Mutational analysis of a minibinder against a bacterial ABM domain-containing protein

The site on this bacterial ABM domain-containing protein posed a problem of mixed chemistry. A helix bearing both hydroxyl and aliphatic side chains lay beside loops rich in proline, glycine and charged residues, so a binder had to cover nonpolar surface without stranding polar groups. All structures and binding effects here were computed, and only experiments could confirm them.

Target sequence: MQEVSIINHIVVPAGMQSVAESIRDQYIAYFKTQDGFVSSTFYRSLDTEADGSIKYVNTVVWQSFQHYQAVVNKGFSNPDGLNNDGYKVLGKGFPEPIRVSPGRYIIVADNQA

Starting sequence of the 87-residue binder: SEREEARAELDSARDDLYGLIGYAKRAGALSLRTLRIYRAFLRMVRDEIARLERSPAVTPEERAEVAELRVHLDEFLAEIDARIAAQ

A model of the two together, with the target as the first chain:
Amino acid sequence: MQEVSIINHIVVPAGMQSVAESIRDQYIAYFKTQDGFVSSTFYRSLDTEADGSIKYVNTVVWQSFQHYQAVVNKGFSNPDGLNNDGYKVLGKGFPEPIRVSPGRYIIVADNQA
Amino acid sequence: SEREEARAELDSARDDLYGLIGYAKRAGALSLRTLRIYRAFLRMVRDEIARLERSPAVTPEERAEVAELRVHLDEFLAEIDARIAAQ
């Protein structure tokens, strides 16, 4: 089975960086409890946008697309309470004013130094 | 160290709380989805503040900071609860 990488581009307005980082960490804490979670890496841009926003990239690697899809279908069904596996979720995605551009990828090349 | 970790946790709670308050003051209406996410997140911040209130690693000056955060958190969470109820 081929691994899938979920790569989200996140635009975070000035003053919301701590919120974005905290919310991402809570999602990863949940994902780490799910079958097929492999890894996650969170990047903050070295650049500040003209309007003061900072861009982030979050990557989540799953063992397969089916593992990823099982979590998406299960873990985001209850924005205010415990989902069926008893884990608290923050709802689907990030709240206003944080903007997310999601994407799903496979590795086509991996070059090591 | 426990001191550095306590300071970092306090700074994170402060930045989290005031980040949301700052946006909410500038925004007109927030969607029900956003309000529910804010409420869940603020409850997490409340737990962090509660841990700081009990922490022996927090200095007397930092206790005053934590007490102020508690006041603003409680006020803001009550506002969010009211907005959700008014839907």

Binder helix 1 lay mainly against target S18, V19 and S22, while helix 2 reached both that helix and the target loops. Each candidate was made from, and compared with, the best design so far, called the template. All mutations were in the binder.

After Y23H+T34V+M44E, the binder showed a large loss in predicted affinity. In the template, Y23 had rested on target E96 and P97, T34 on E96, and M44 on Q26. The candidate could not be placed reliably on the target, leaving the responsible mutation unknown.

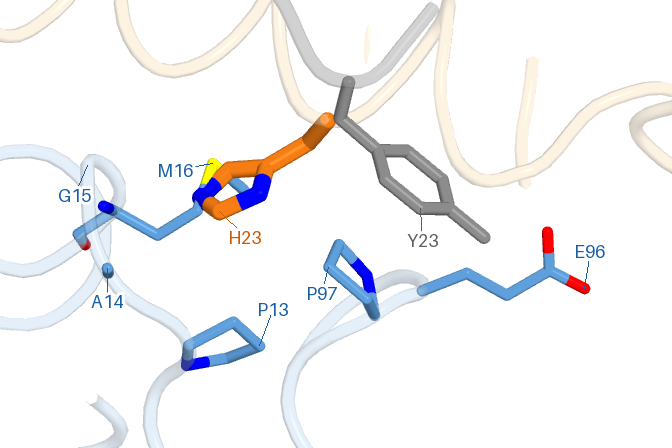
Y23H overlaid on the earlier pose near target E96 and P97, with the old side chain gray, the new one orange and target residues blue. Throughout, dashed lines are the polar contacts of just the one model drawn; some don't hold up in repeat predictions, and the text doesn't count them.

Y38N+F41Q greatly hindered modelled binding. Binder Y38 had packed against target P95 and hydrogen-bonded to the E96 backbone, while F41 had covered target V19, S22 and I23. No dependable pose emerged, plausibly because small amides could not replace aromatic rings on this largely nonpolar surface.

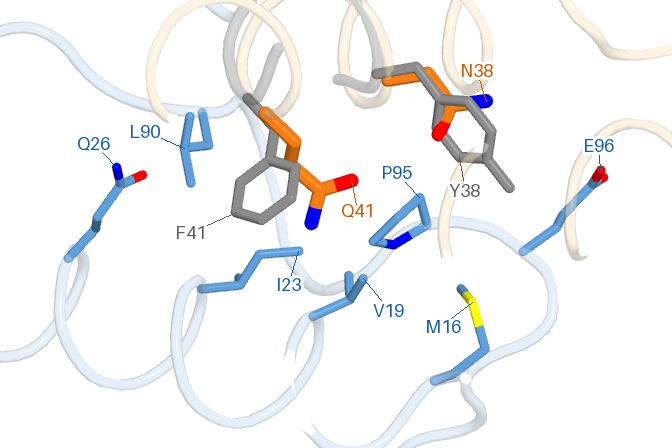
Y38N+F41Q overlaid on the earlier pose near target V19, I23, P95 and E96.

The D16N variant looked like a better binder in the predictions and became the template. Like aspartate, the helix 1 asparagine hydrogen-bonded to target S18, S22 and the V19 backbone. Contacts did not explain the gain, since binder S12 and L20 lost their hold on target S18 and M16, respectively. A neutral amide may have been less costly to bury.

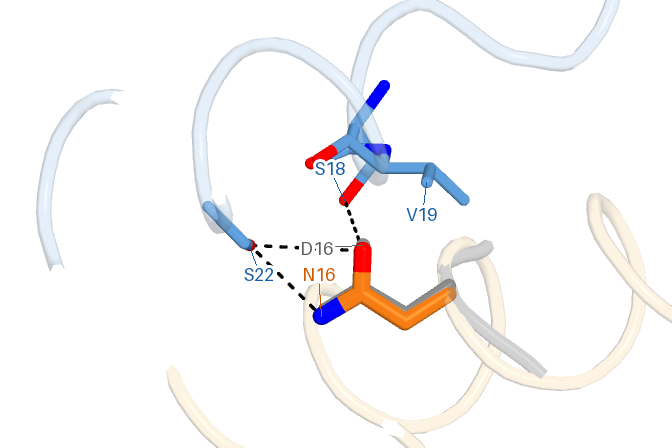
D16N beside target S18, V19 and S22.

With S12R+I37M+F41L, the binder was predicted to bind more tightly, and all three mutations were carried forward. On helix 2, I37 had packed only on target P95, whereas the longer, flexible M37 also reached L90 and F94. Binder L41 retained target I23 and L90 but gave up V19 and S22. Position 12 remained peripheral. Broader loop packing was a plausible cause, although no mutation was isolated.

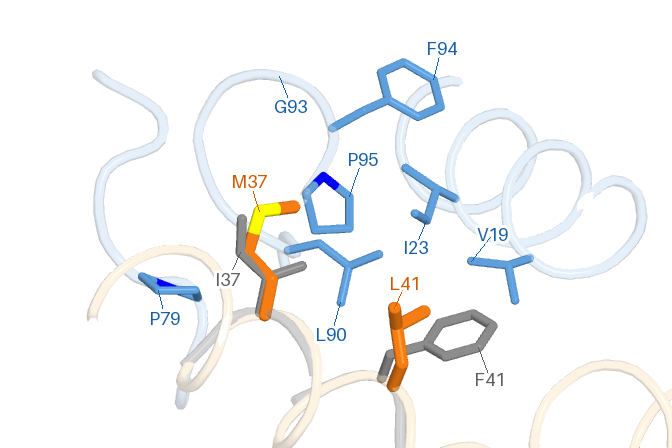
I37M+F41L among target I23, L90, F94 and P95.

Introducing N16Q+R36E gave looser predicted binding. Binder Q16, one methylene longer, kept the hydrogen bond to target S22 but lost those to S18 and the V19 backbone. On helix 2, E36 only grazed target P79, which arginine had packed against, and brought negative charge near target D80. Binder T34 also lost its bond to the target E96 backbone.

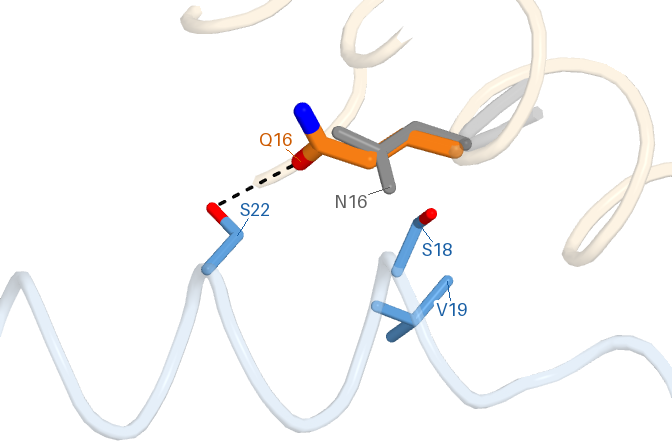
N16Q beside target S18, V19 and S22.

With L41D+R43Y in place, the binder fell far short of the template in the calculations. L41 had sat against target I23 and L90, while R43 had only brushed D80. The resulting pose was uncertain, and a carboxylate facing aliphatic side chains was the likelier liability.

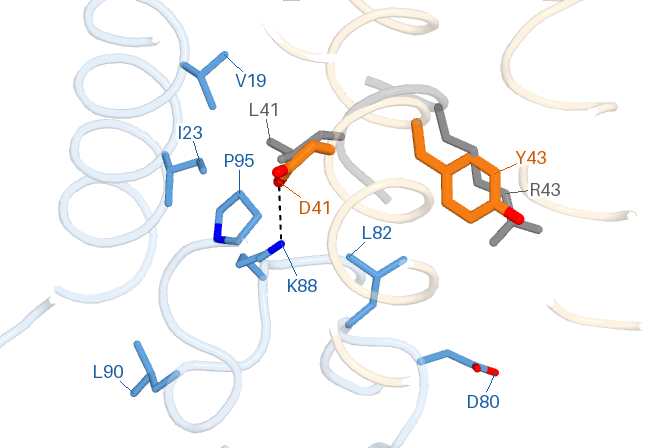
L41D+R43Y near target I23, D80, K88 and L90.

R12K+N16S brought a loss in predicted affinity. Binder position 12 stayed marginal, but S16, apparently too short, made none of asparagine's hydrogen bonds to target S18, S22 and V19. Binder T34 again let go of the target E96 backbone.

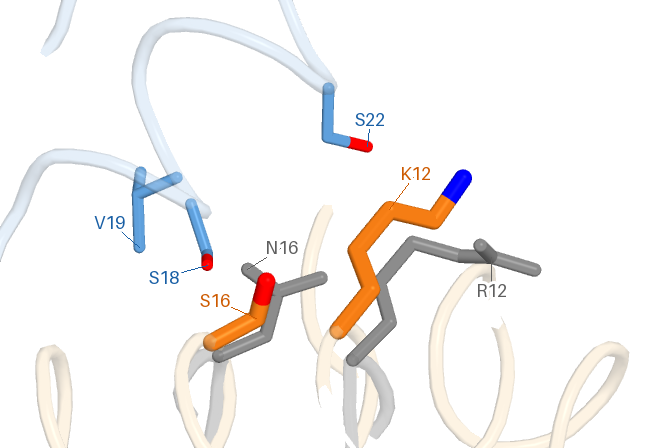
R12K+N16S beside target S18, V19 and S22.

For this binder, L20F+L30V+R43H severely impaired computed binding. L20 on helix 1 had packed against target V19, while the loop residue L30 and R43 had only skimmed target E96 and D80. Phenylalanine may have crowded the interface, but without a credible pose this remained conjecture.

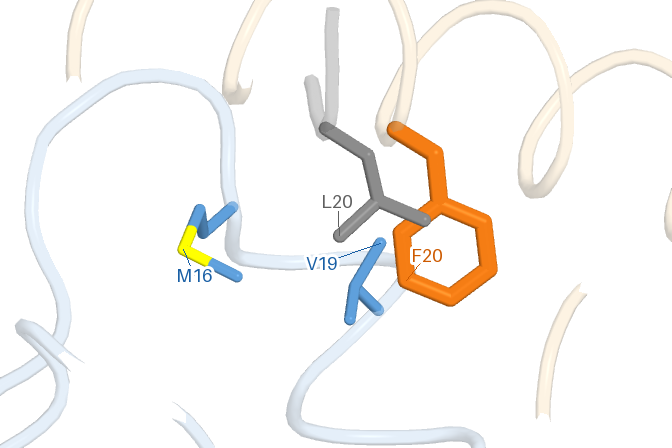
L20F near target M16 and V19.

The G19M+R43Y variant was modelled as a much worse binder. On helix 1, M19 packed against target G15, M16 and V19, where glycine had made little contact. Binder position 43 exchanged a faint contact with target D80 for one with K88. These contacts did not account for the decline.

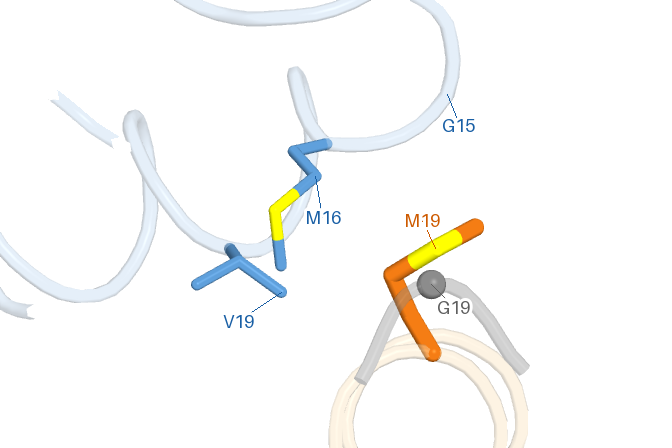
G19M against target G15, M16 and V19.

With T34F+Y38L+A40W, the binder was predicted to bind far less tightly. Binder F34 and L38 lacked the original hydroxyls and lost both the hydrogen bonds to the target E96 backbone and the packing on P95. The bulky W40 only grazed target D80. The pose shifted, bringing binder Y23 onto target M16 while binder R33 lost its bonds to the target K92 and F94 backbones.

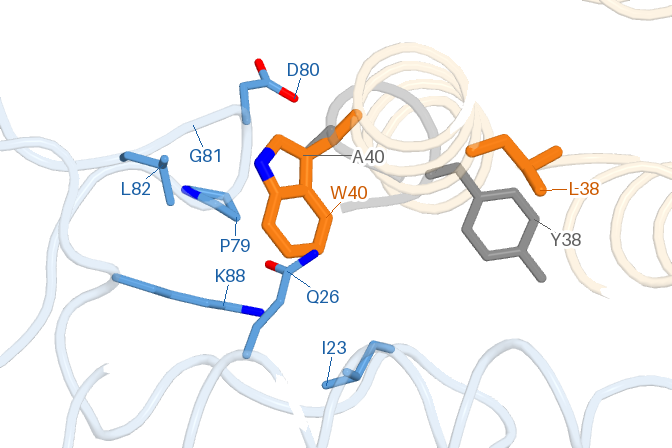
Y38L+A40W with target I23, Q26, P79 and D80.

Introducing R36H+Y38F gave much looser modelled binding. Binder H36 no longer packed on target P79. F38 kept the ring but lost the P95 packing and the E96 backbone bond, suggesting that the tyrosine hydroxyl helped seat it. Binder T34 lost its E96 bond too, and a new one from binder S31 evidently did not compensate.

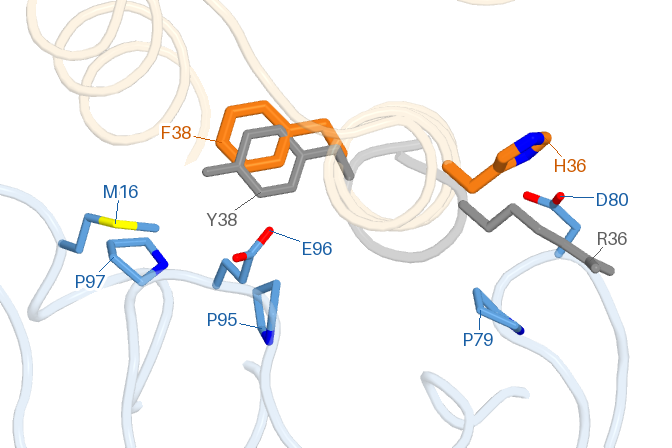
R36H+Y38F near target P79, D80, P95 and E96.

With R12L+L30N+R36F in place, the binder badly underperformed the template in the predictions. Of the replaced residues, only R36 had made substantial contact, with target P79. Its loss was therefore suspect, but the candidate's position on the target was too uncertain to show a cause.

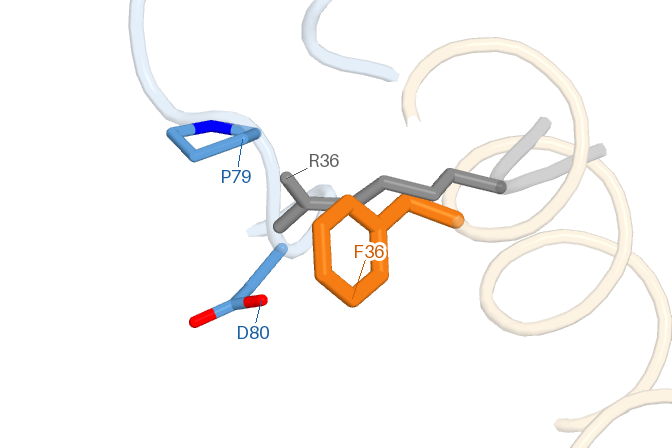
R36F near target P79 and D80.

After R12Y+A40L, predicted affinity fell sharply. Both positions had been on the fringe of the interface, and binder Y12 now packed on target S22 and L40 on target L90. However, binder N16 lost its bonds to target S18 and S22, and R36 left target P79. The added bulk may have displaced more useful interactions.

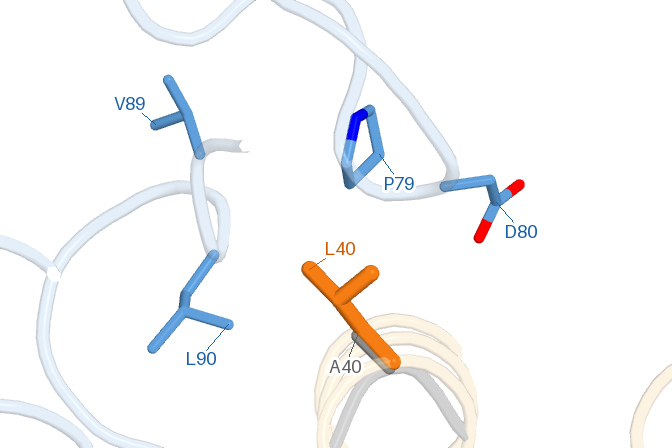
A40L near target P79 and L90.

M44D+E48A helped computed binding, and this candidate became the template. On helix 2, M44 had been in only slight contact with target Q26 and L90, whereas D44 hydrogen-bonded to Q26 and formed a salt bridge with K88. Binder position 48 made no lasting contact either way. The new polar pairings probably drove the gain, though removing E48 may have contributed. Glutamate at 44 had fared poorly, but alongside other mutations.

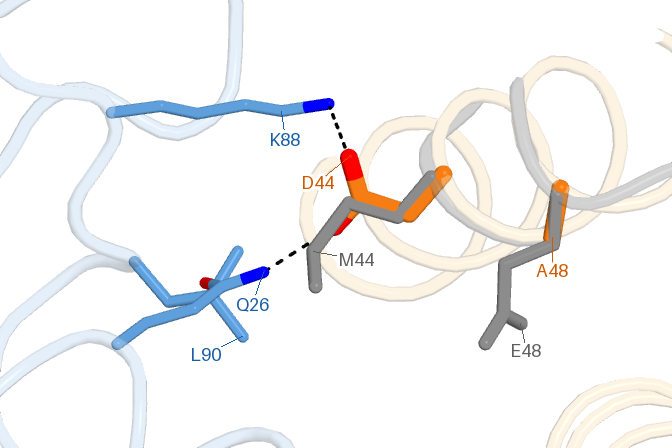
M44D+E48A with target Q26, K88 and L90.

The N16Q+M37D+L41F variant looked like a far worse binder in the models. Binder D37 gave up methionine's packing on target P79, L90, F94 and P95, probably a costly exchange on this nonpolar patch. Binder Q16 bonded to target S18 but not to S22 or the V19 backbone. F41 regained contact with target V19 and S22 without rescuing the candidate.

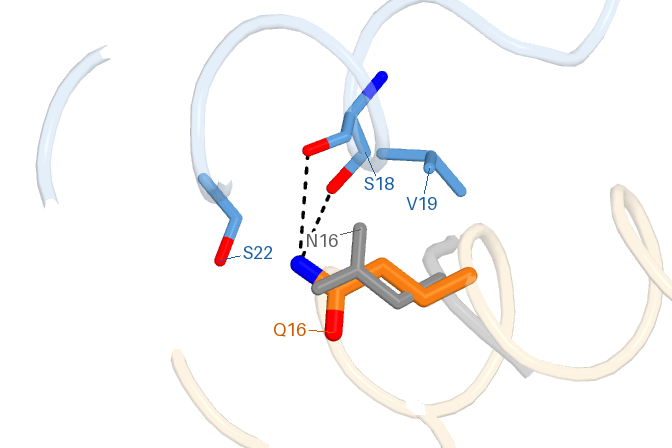
N16Q beside target S18, V19 and S22.

With G19Y+Y38V+D44L, the binder was expected to bind much less tightly. Binder V38 lost target P95 and E96, and L44 traded the Q26 hydrogen bond and K88 salt bridge for packing on target Q26, Y27 and Y30. Binder Y19 lay against target V19 and P95 in a shifted pose. The new nonpolar contacts apparently could not replace the lost anchors.

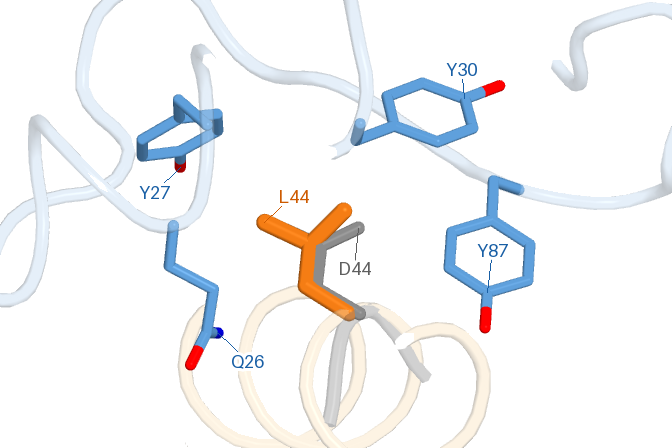
D44L near target Q26, Y27 and Y30, with the old binder overlaid on the new pose.

The best design combined S12R+D16N+I37M+F41L+M44D+E48A. It was predicted to bind far better than the starting binder, with a confidently modelled interface.

Final sequence: SEREEARAELDRARDNLYGLIGYAKRAGALSLRTLRMYRALLRDVRDAIARLERSPAVTPEERAEVAELRVHLDEFLAEIDARIAAQ

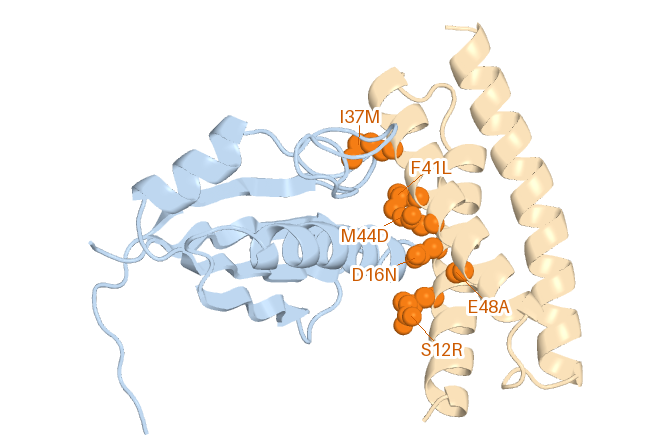
The final complex, with the target pale blue, the binder pale orange and side chains differing from the start as orange spheres.

Overall, the predictions favored a nonpolar center bordered by well-fitted polar groups, although most mutations were assessed only in combination. In the center, binder position 37 suited a flexible hydrophobe such as methionine against target P79, L90, F94 and P95, and position 41 suited leucine against target I23 and L90. Binder Y38 and T34 supplied hydrogen bonds to the target E96 backbone, supported by Y23 on target P97 and R33 at the target K92 backbone.

Around this center, the models favored asparagine at binder position 16 for target S18, S22 and the V19 backbone, aspartate at 44 for target Q26 and K88, and arginines at 36 and 39 for target D80. They disfavored candidates that put carboxylates at binder positions 37 or 41, replaced Y38, R36 or R43, lengthened or shortened N16, or added bulk at G19, L20 or A40.